Scientist: The target is an ArsC family reductase from Betaproteobacteria: MAVTVYGIANCDQCRKALAWLREHGIEHRFHDFRVDGLDRRMLERWCSHLPWNSLLNRRGLTWRGLDDAARTQVVDQASAVELMLAHPTLVKRPVIVLDDGLQLGFSAQRLAAALLPAEAR

The starting minibinder is: PDYEDEIEYFLNERTFREFMRRNLPEEILREFKKSIEEFERMGVDPELVERFRRMVEEYDRELRRRNQ

A model of the two together, with the target as the first chain:
């Protein structure tokens, strides 16, 4: 079973997800957007599992700091991907990639349902 | 919400100045000051928010000096 957590190391939800995985003895990797990179292929893969607008953080500090022209250019997956490549902190995190799916954000309940046997839950 | 990792992103001096350079700095400063007030009400890490406020205020002073 392969679990990869994508995010930013000092993100609280990323830390919680990693701690939960360690606590439950689940083998995993962490991929930091800023250290290990963020590219178009990753974003497009994630957008094949989630609507692009669910991946885009429009409530954060980065979005608030963009000018109106940049924000109004985002109208489809392609334009959203371009903006997230330019500003990786616009990507919601963690993105947790499992063998057969993808979860956005940390939820112990969702991770347990996906990764633990029914009797352990 | 994950404001703390974005604040730390902008606390990097090079990152902050590049963002300001690429966008409209007066509008960004206004928005960041408003966001700082929200972070204080929400109880976001006070030391981190204070460091961010100081950086924003210092840049605002530099910008006002240039416009005199």
């Amino acid at each position: 079973m392969a679990v990869t957590v994508y995010g930013i190391a000092n993100c609280d939800q990323c830390r919680k997800a990693l701690a939960w995985l360690r606590e439950h003895g689940i083998e995993h990797r962490f991929h930091d957007f800023r250290v290990d990179g963020l590219d178009r292929r990753m974003l497009e893969r994630w957008c094949s599992h989630l609507p692009w607008n669910s991946l885009l953080n429009r409530r954060g500090l980065t979005w608030r700091g963009l000018d109106d022209a940049a924000r109004t250019q985002v109208v489809d997956q392609a334009s959203a991907v371009e903006l997230m490549l330019a500003h990786p902190t616009l990507v919601k995190r963690p993105v947790i990639v499992l063998d057969d799916g993808l979860q956005l954000g940390f939820s112990a309940q969702r991770l347990a349902a996906a990764l633990l046997p029914a009797e352990a839950r | 919400p994950d404001y703390e990792d974005e604040i730390e992103y902008f606390l990097n001096e090079r990152t902050f100045r590049e963002f300001m350079r690429r966008n409209l700095p007066e509008e960004i400063l206004r928005e960041f000051k408003k966001s700082i007030e929200e972070f204080e009400r929400m109880g976001v890490d006070p030391e981190l928010v204070e460091r961010f406020r100081r950086m924003v205020e210092e840049y605002d002073r530099e910008l006002r000096r240039r416009n005199q």

Where do they meet?

Colleague: The binder's first helix runs past target N10, C11 and R93 toward L61 and T62. Binder phenylalanines gather around target L61, and the third helix faces target R64. Every structure and effect on binding here comes from computation, not experiment.

Scientist: The first trial is I28T, in the binder's third helix, where I28 only grazes target G65. What does it do to affinity?

Colleague: It raises predicted affinity greatly, and this variant becomes the incumbent, the design to beat. T28 rests against target G65 and hydrogen-bonds to its backbone, while binder N23 gains contacts with target L66 and D67. A small hydroxyl side chain seems to suit this exposed backbone.

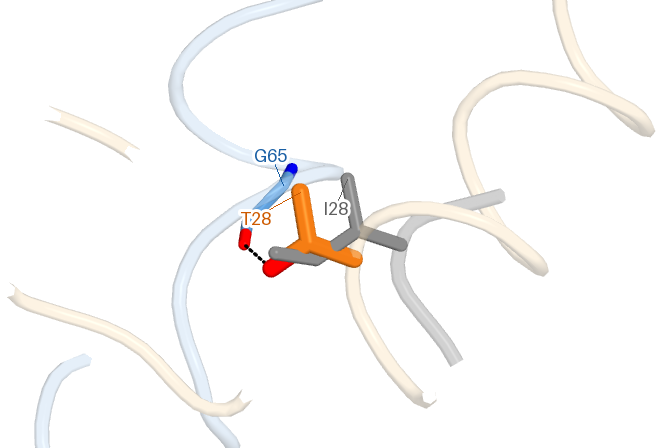
I28T beside target G65, with the old side chain gray, the new one orange and the target blue. In every panel, a dashed line is a polar contact in that particular model; the text goes by what most predictions agree on, which may be fewer bonds.

Scientist: T28Q replaces that threonine bonded to target G65. Does binding rise?

Colleague: No, it is predicted to fall steeply. Q28 keeps the hydrogen bond and also touches target L66, so the bond alone is insufficient. The longer side chain may shift the helix, since binder E27 now lies near the like-charged target D68.

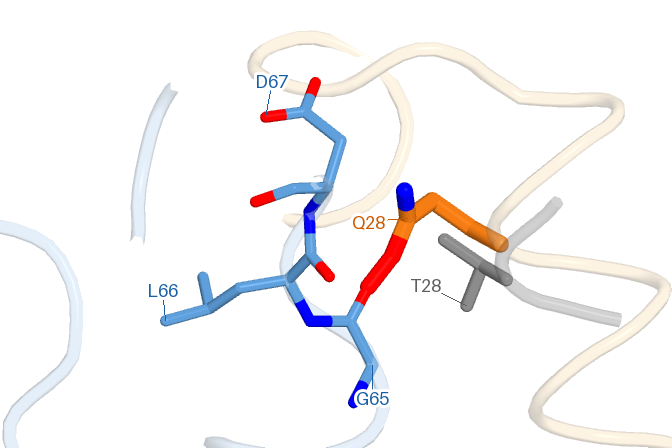
T28Q with target G65, L66 and D67.

Scientist: Binder Y9, in the first helix, lies against target R34 and T89. Would Y9E raise or lower binding relative to the incumbent?

Colleague: A large drop is expected. E9 still touches target T89 and forms a salt bridge with R93, but leaves R34. The new charge pair apparently cannot replace the ring's broad packing surface.

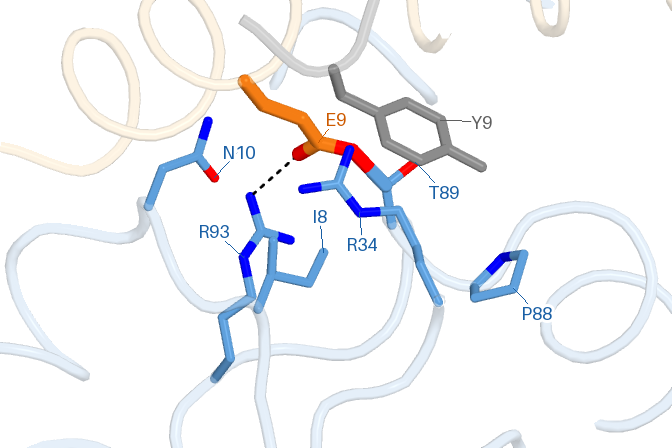
Y9E with target I8, N10, R34, P88, T89 and R93.

Scientist: Its neighbor F10 sits on target L61 and T62. Briefly, how does F10P affect binding?

Colleague: It erodes predicted binding severely, and the variant cannot be placed reliably. Proline removes the ring and lacks the backbone hydrogen a helix uses, so both packing and fold probably suffer.

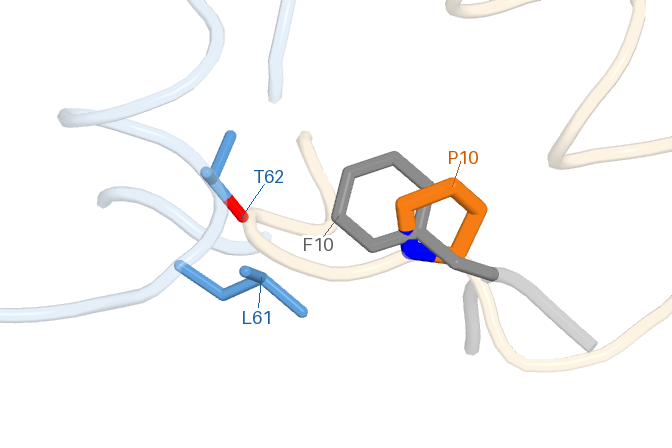
F10P laid onto the earlier design's pose, with target L61 and T62.

Scientist: In the third helix, binder E27 just brushes target D67, D68 and R71. Your verdict on E27R: tighter, looser or the same?

Colleague: Tighter, by prediction, and it joins T28 in the incumbent. R27 forms a salt bridge with target D68 and hydrogen-bonds to the backbone of target R64 and L66. Those gains seem to outweigh having the target's positive R71 nearby.

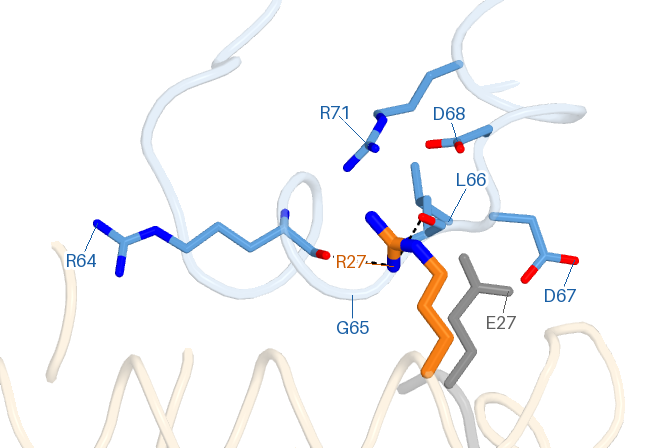
E27R with target R64, G65, L66, D67, D68 and R71.

Scientist: Binder E6, in the first helix, nestles against target G60 and L61, hydrogen-bonding to the L61 and T62 backbone and the T62 side chain. What does E6Y do to affinity?

Colleague: It lowers computed affinity sharply, leaving no trustworthy pose. A carboxylate is well suited to accepting hydrogen bonds at the start of a target helix, and bulky, neutral tyrosine probably cannot do that job.

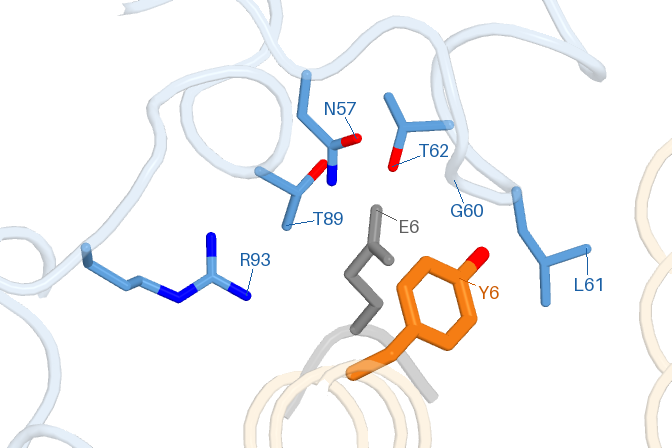
E6Y with target N57, G60, L61, T62, T89 and R93.

Scientist: Next to it, binder D5 touches target N10 and C11 and forms a salt bridge with R93. Does binding rise after D5E?

Colleague: No, predicted binding stays about flat, and the incumbent keeps D5. E5 preserves those contacts and also reaches target I8, which suggests that either acid's length fits.

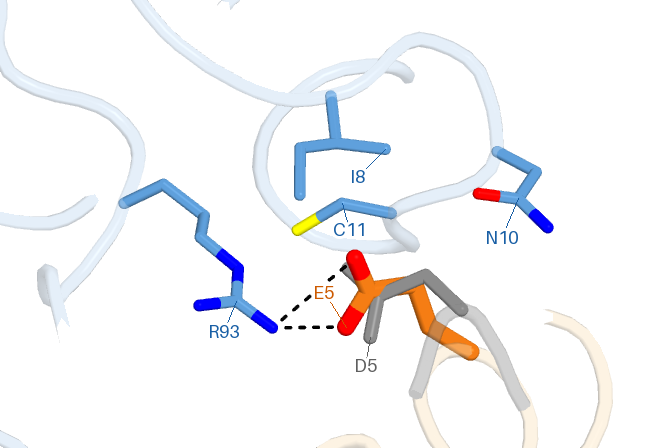
D5E with target I8, N10, C11 and R93.

Scientist: D2, in the binder's opening loop, has only glancing contact with target C11 and R93. Would D2F raise or lower binding?

Colleague: Raise it, the predictions say, so F2 is carried forward. It makes no lasting target contact itself. However, binder P1 gains a hydrogen bond from its backbone to target N57 and meets K92, while binder Y3 gains target C11 and loses its bond to R64. The benefit may come indirectly, from a resettled loop.

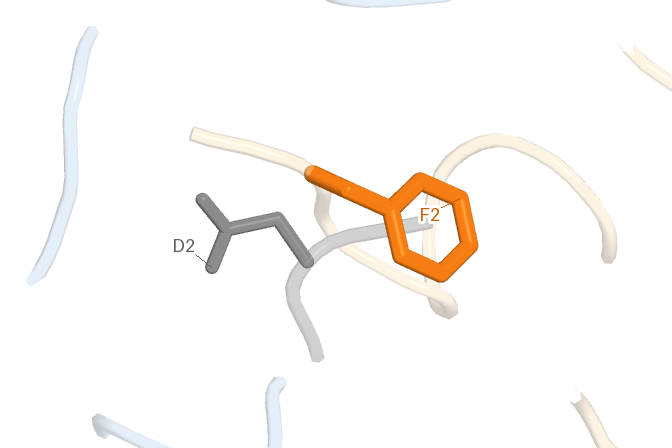
D2F, with the old binder laid onto the new pose and no target residue near enough to draw.

Scientist: E6Y comes up again on this incumbent, where E6 still bonds to target L61 and T62. How does it alter binding here?

Colleague: It erodes modelled binding badly, again without a dependable pose. The altered loop does not appear to make the glutamate dispensable.

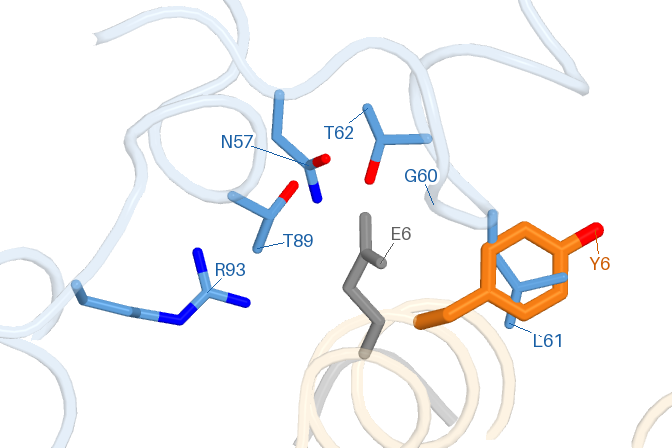
E6Y laid onto the earlier design's pose, with target N57, G60, L61, T62, T89 and R93.

Scientist: Binder I7, in the first helix, hardly reaches target L61. Is I7L tighter, looser or the same?

Colleague: Much looser, as computed. L7 is just as marginal against target L61, so the contacts do not explain the loss.

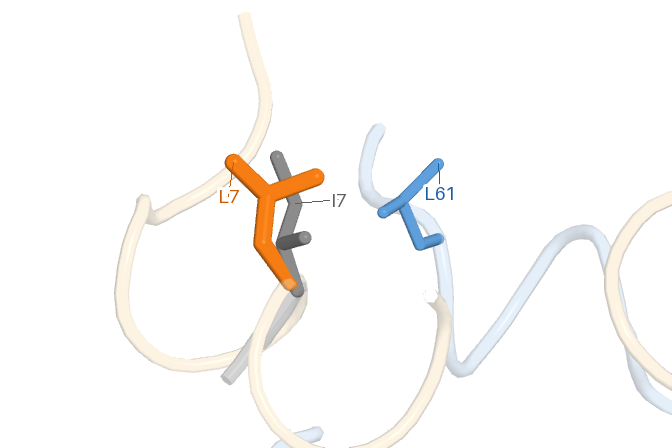
I7L with target L61.

Scientist: E6K puts lysine in place of the glutamate bonded to target L61 and T62. What happens to affinity?

Colleague: Predicted affinity plunges, and the binder's placement is uncertain. Lysine's positive tip cannot accept the backbone's hydrogen bonds. As with tyrosine, losing the carboxylate is the likely cause.

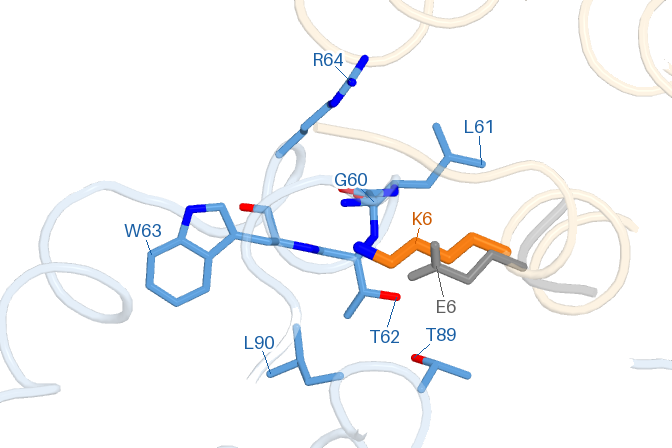
E6K laid onto the earlier design's pose, with target G60, L61, T62, W63, R64, T89 and L90.

Scientist: Binder E31, in the third helix, leans on target R64. Does binding rise with E31D?

Colleague: No, it is expected to fall. D31 scarcely reaches target R64, and binder F19 loses touch with target T62. The charge is unchanged, so aspartate is probably too short.

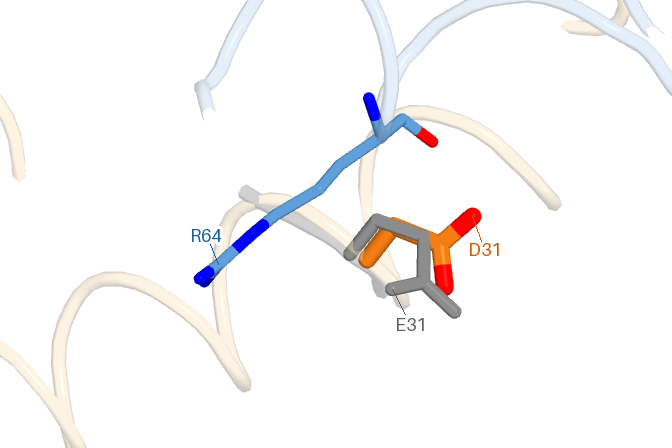
E31D with target R64.

Scientist: And would E31R, replacing the same glutamate against target R64, raise or lower binding?

Colleague: Lower it, by a wide predicted margin. R31 still lies along target R64, bonds to the L66 backbone and pairs with D68, but sits near positive R71. Binder R27 meanwhile loses its bond to the target's R64 backbone. The binder's arginines may be competing in an already positive spot.

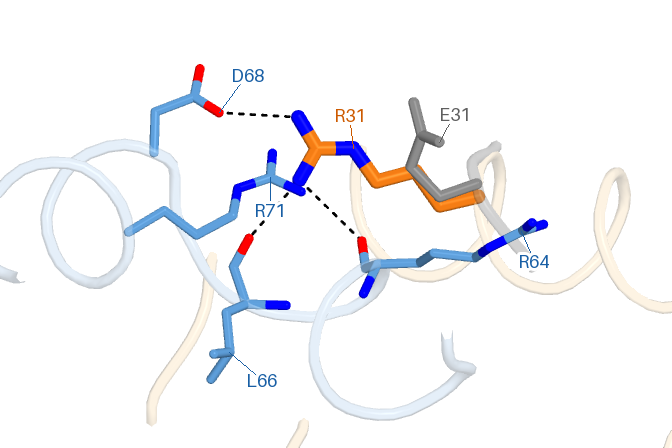
E31R with target R64, L66, D68 and R71.

Scientist: In the incumbent, D5 touches target I8, N10 and C11 and pairs with R93. What does D5S do?

Colleague: It weakens predicted binding greatly. S5 still touches target N10 and C11 but loses I8, and the salt bridge to R93 becomes a hydrogen bond. Since glutamate is tolerated here, negative charge seems to be what matters.

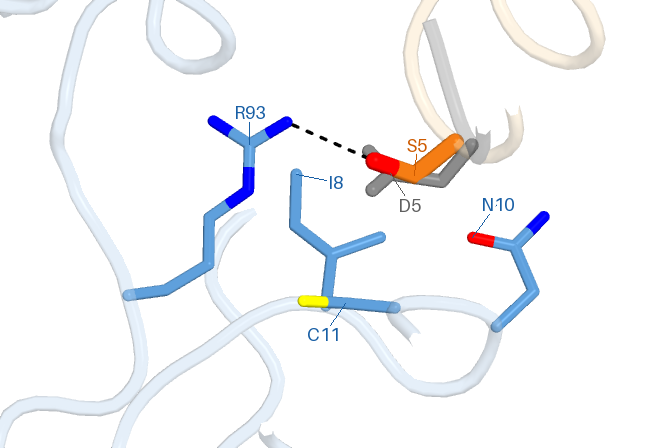
D5S with target I8, N10, C11 and R93.

Scientist: Binder F39, in the third helix, presses on target L61. What is the verdict on F39W?

Colleague: Far looser in the predictions, with no credible pose from which to read contacts. The larger ring may overcrowd the phenylalanines around target L61.

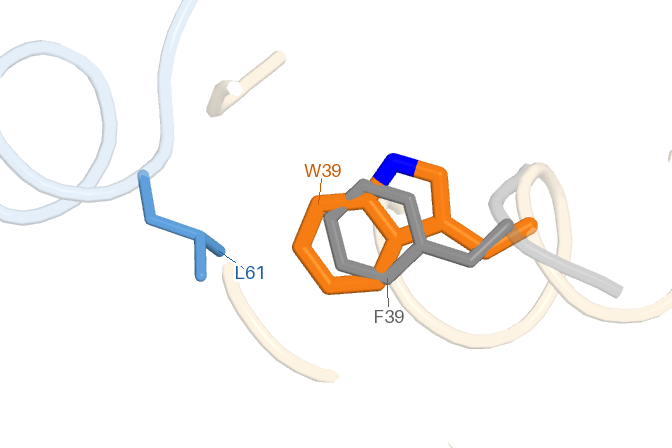
F39W laid onto the earlier design's pose, with target L61.

Scientist: P1, at the tip of the binder's opening loop, touches target K92 and bonds through its backbone to target N57. What does P1R do to affinity?

Colleague: It lowers predicted affinity. R1 gives up those contacts and only skims target D12. Binder Y3 regains its bond to target R64 but loses contacts with C11, K92 and the R93 backbone. Proline's rigidity may help hold the loop in place.

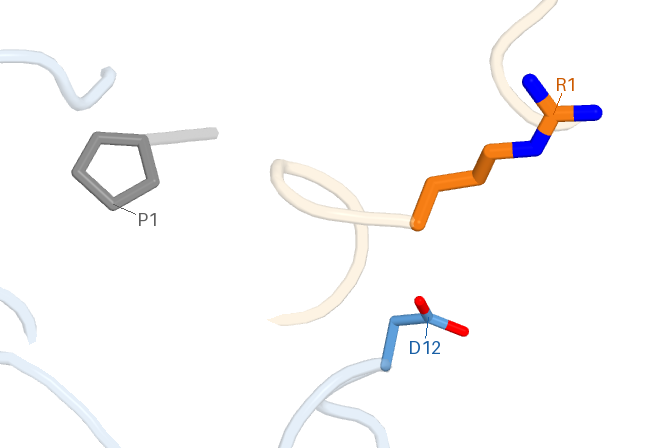
P1R with target D12, the old binder laid onto the new pose.

Scientist: Which design is best overall?

Colleague: The one carrying the changes D2F/E27R/I28T, which has a confidently modelled interface and is predicted to bind far better than the start: PFYEDEIEYFLNERTFREFMRRNLPERTLREFKKSIEEFERMGVDPELVERFRRMVEEYDRELRRRNQ

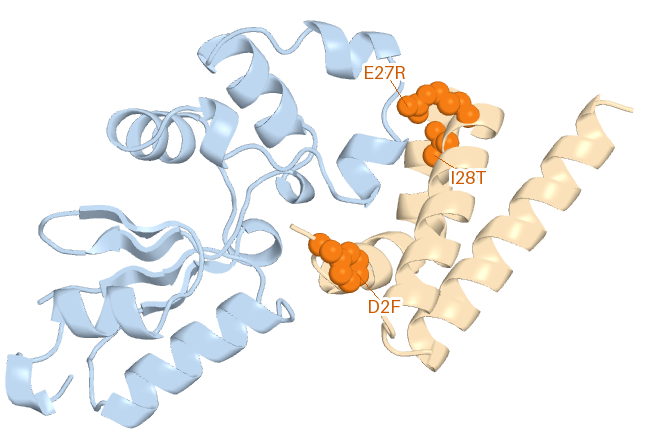
The whole final complex, target pale blue and binder pale orange, with the side chains of D2F/E27R/I28T as orange spheres.

Scientist: So what does this target want from a binder?

Colleague: In the binder's first helix, the predictions favor glutamate at 6 for the backbone of target L61 and T62, either acid at 5 for target R93, and tyrosine at 9 against target R34 and T89. They favor phenylalanine at binder positions 10 and 39, which surround target L61 together with binder F32 and F52.

In the third helix, they favor small, polar threonine at 28 for target G65, arginine at 27 for target D68, and glutamate's reach at 31 for target R64. The opening loop fares best with proline at 1 and phenylalanine at 2, and isoleucine beats leucine at 7 for reasons that remain unclear.

They disfavor removing the binder's negative charge at 5 or 6, trading the ring at 9 for an acid, putting proline at 10, adding bulk at 28 or 39, and placing another arginine at 31, even where such a change brings new contacts.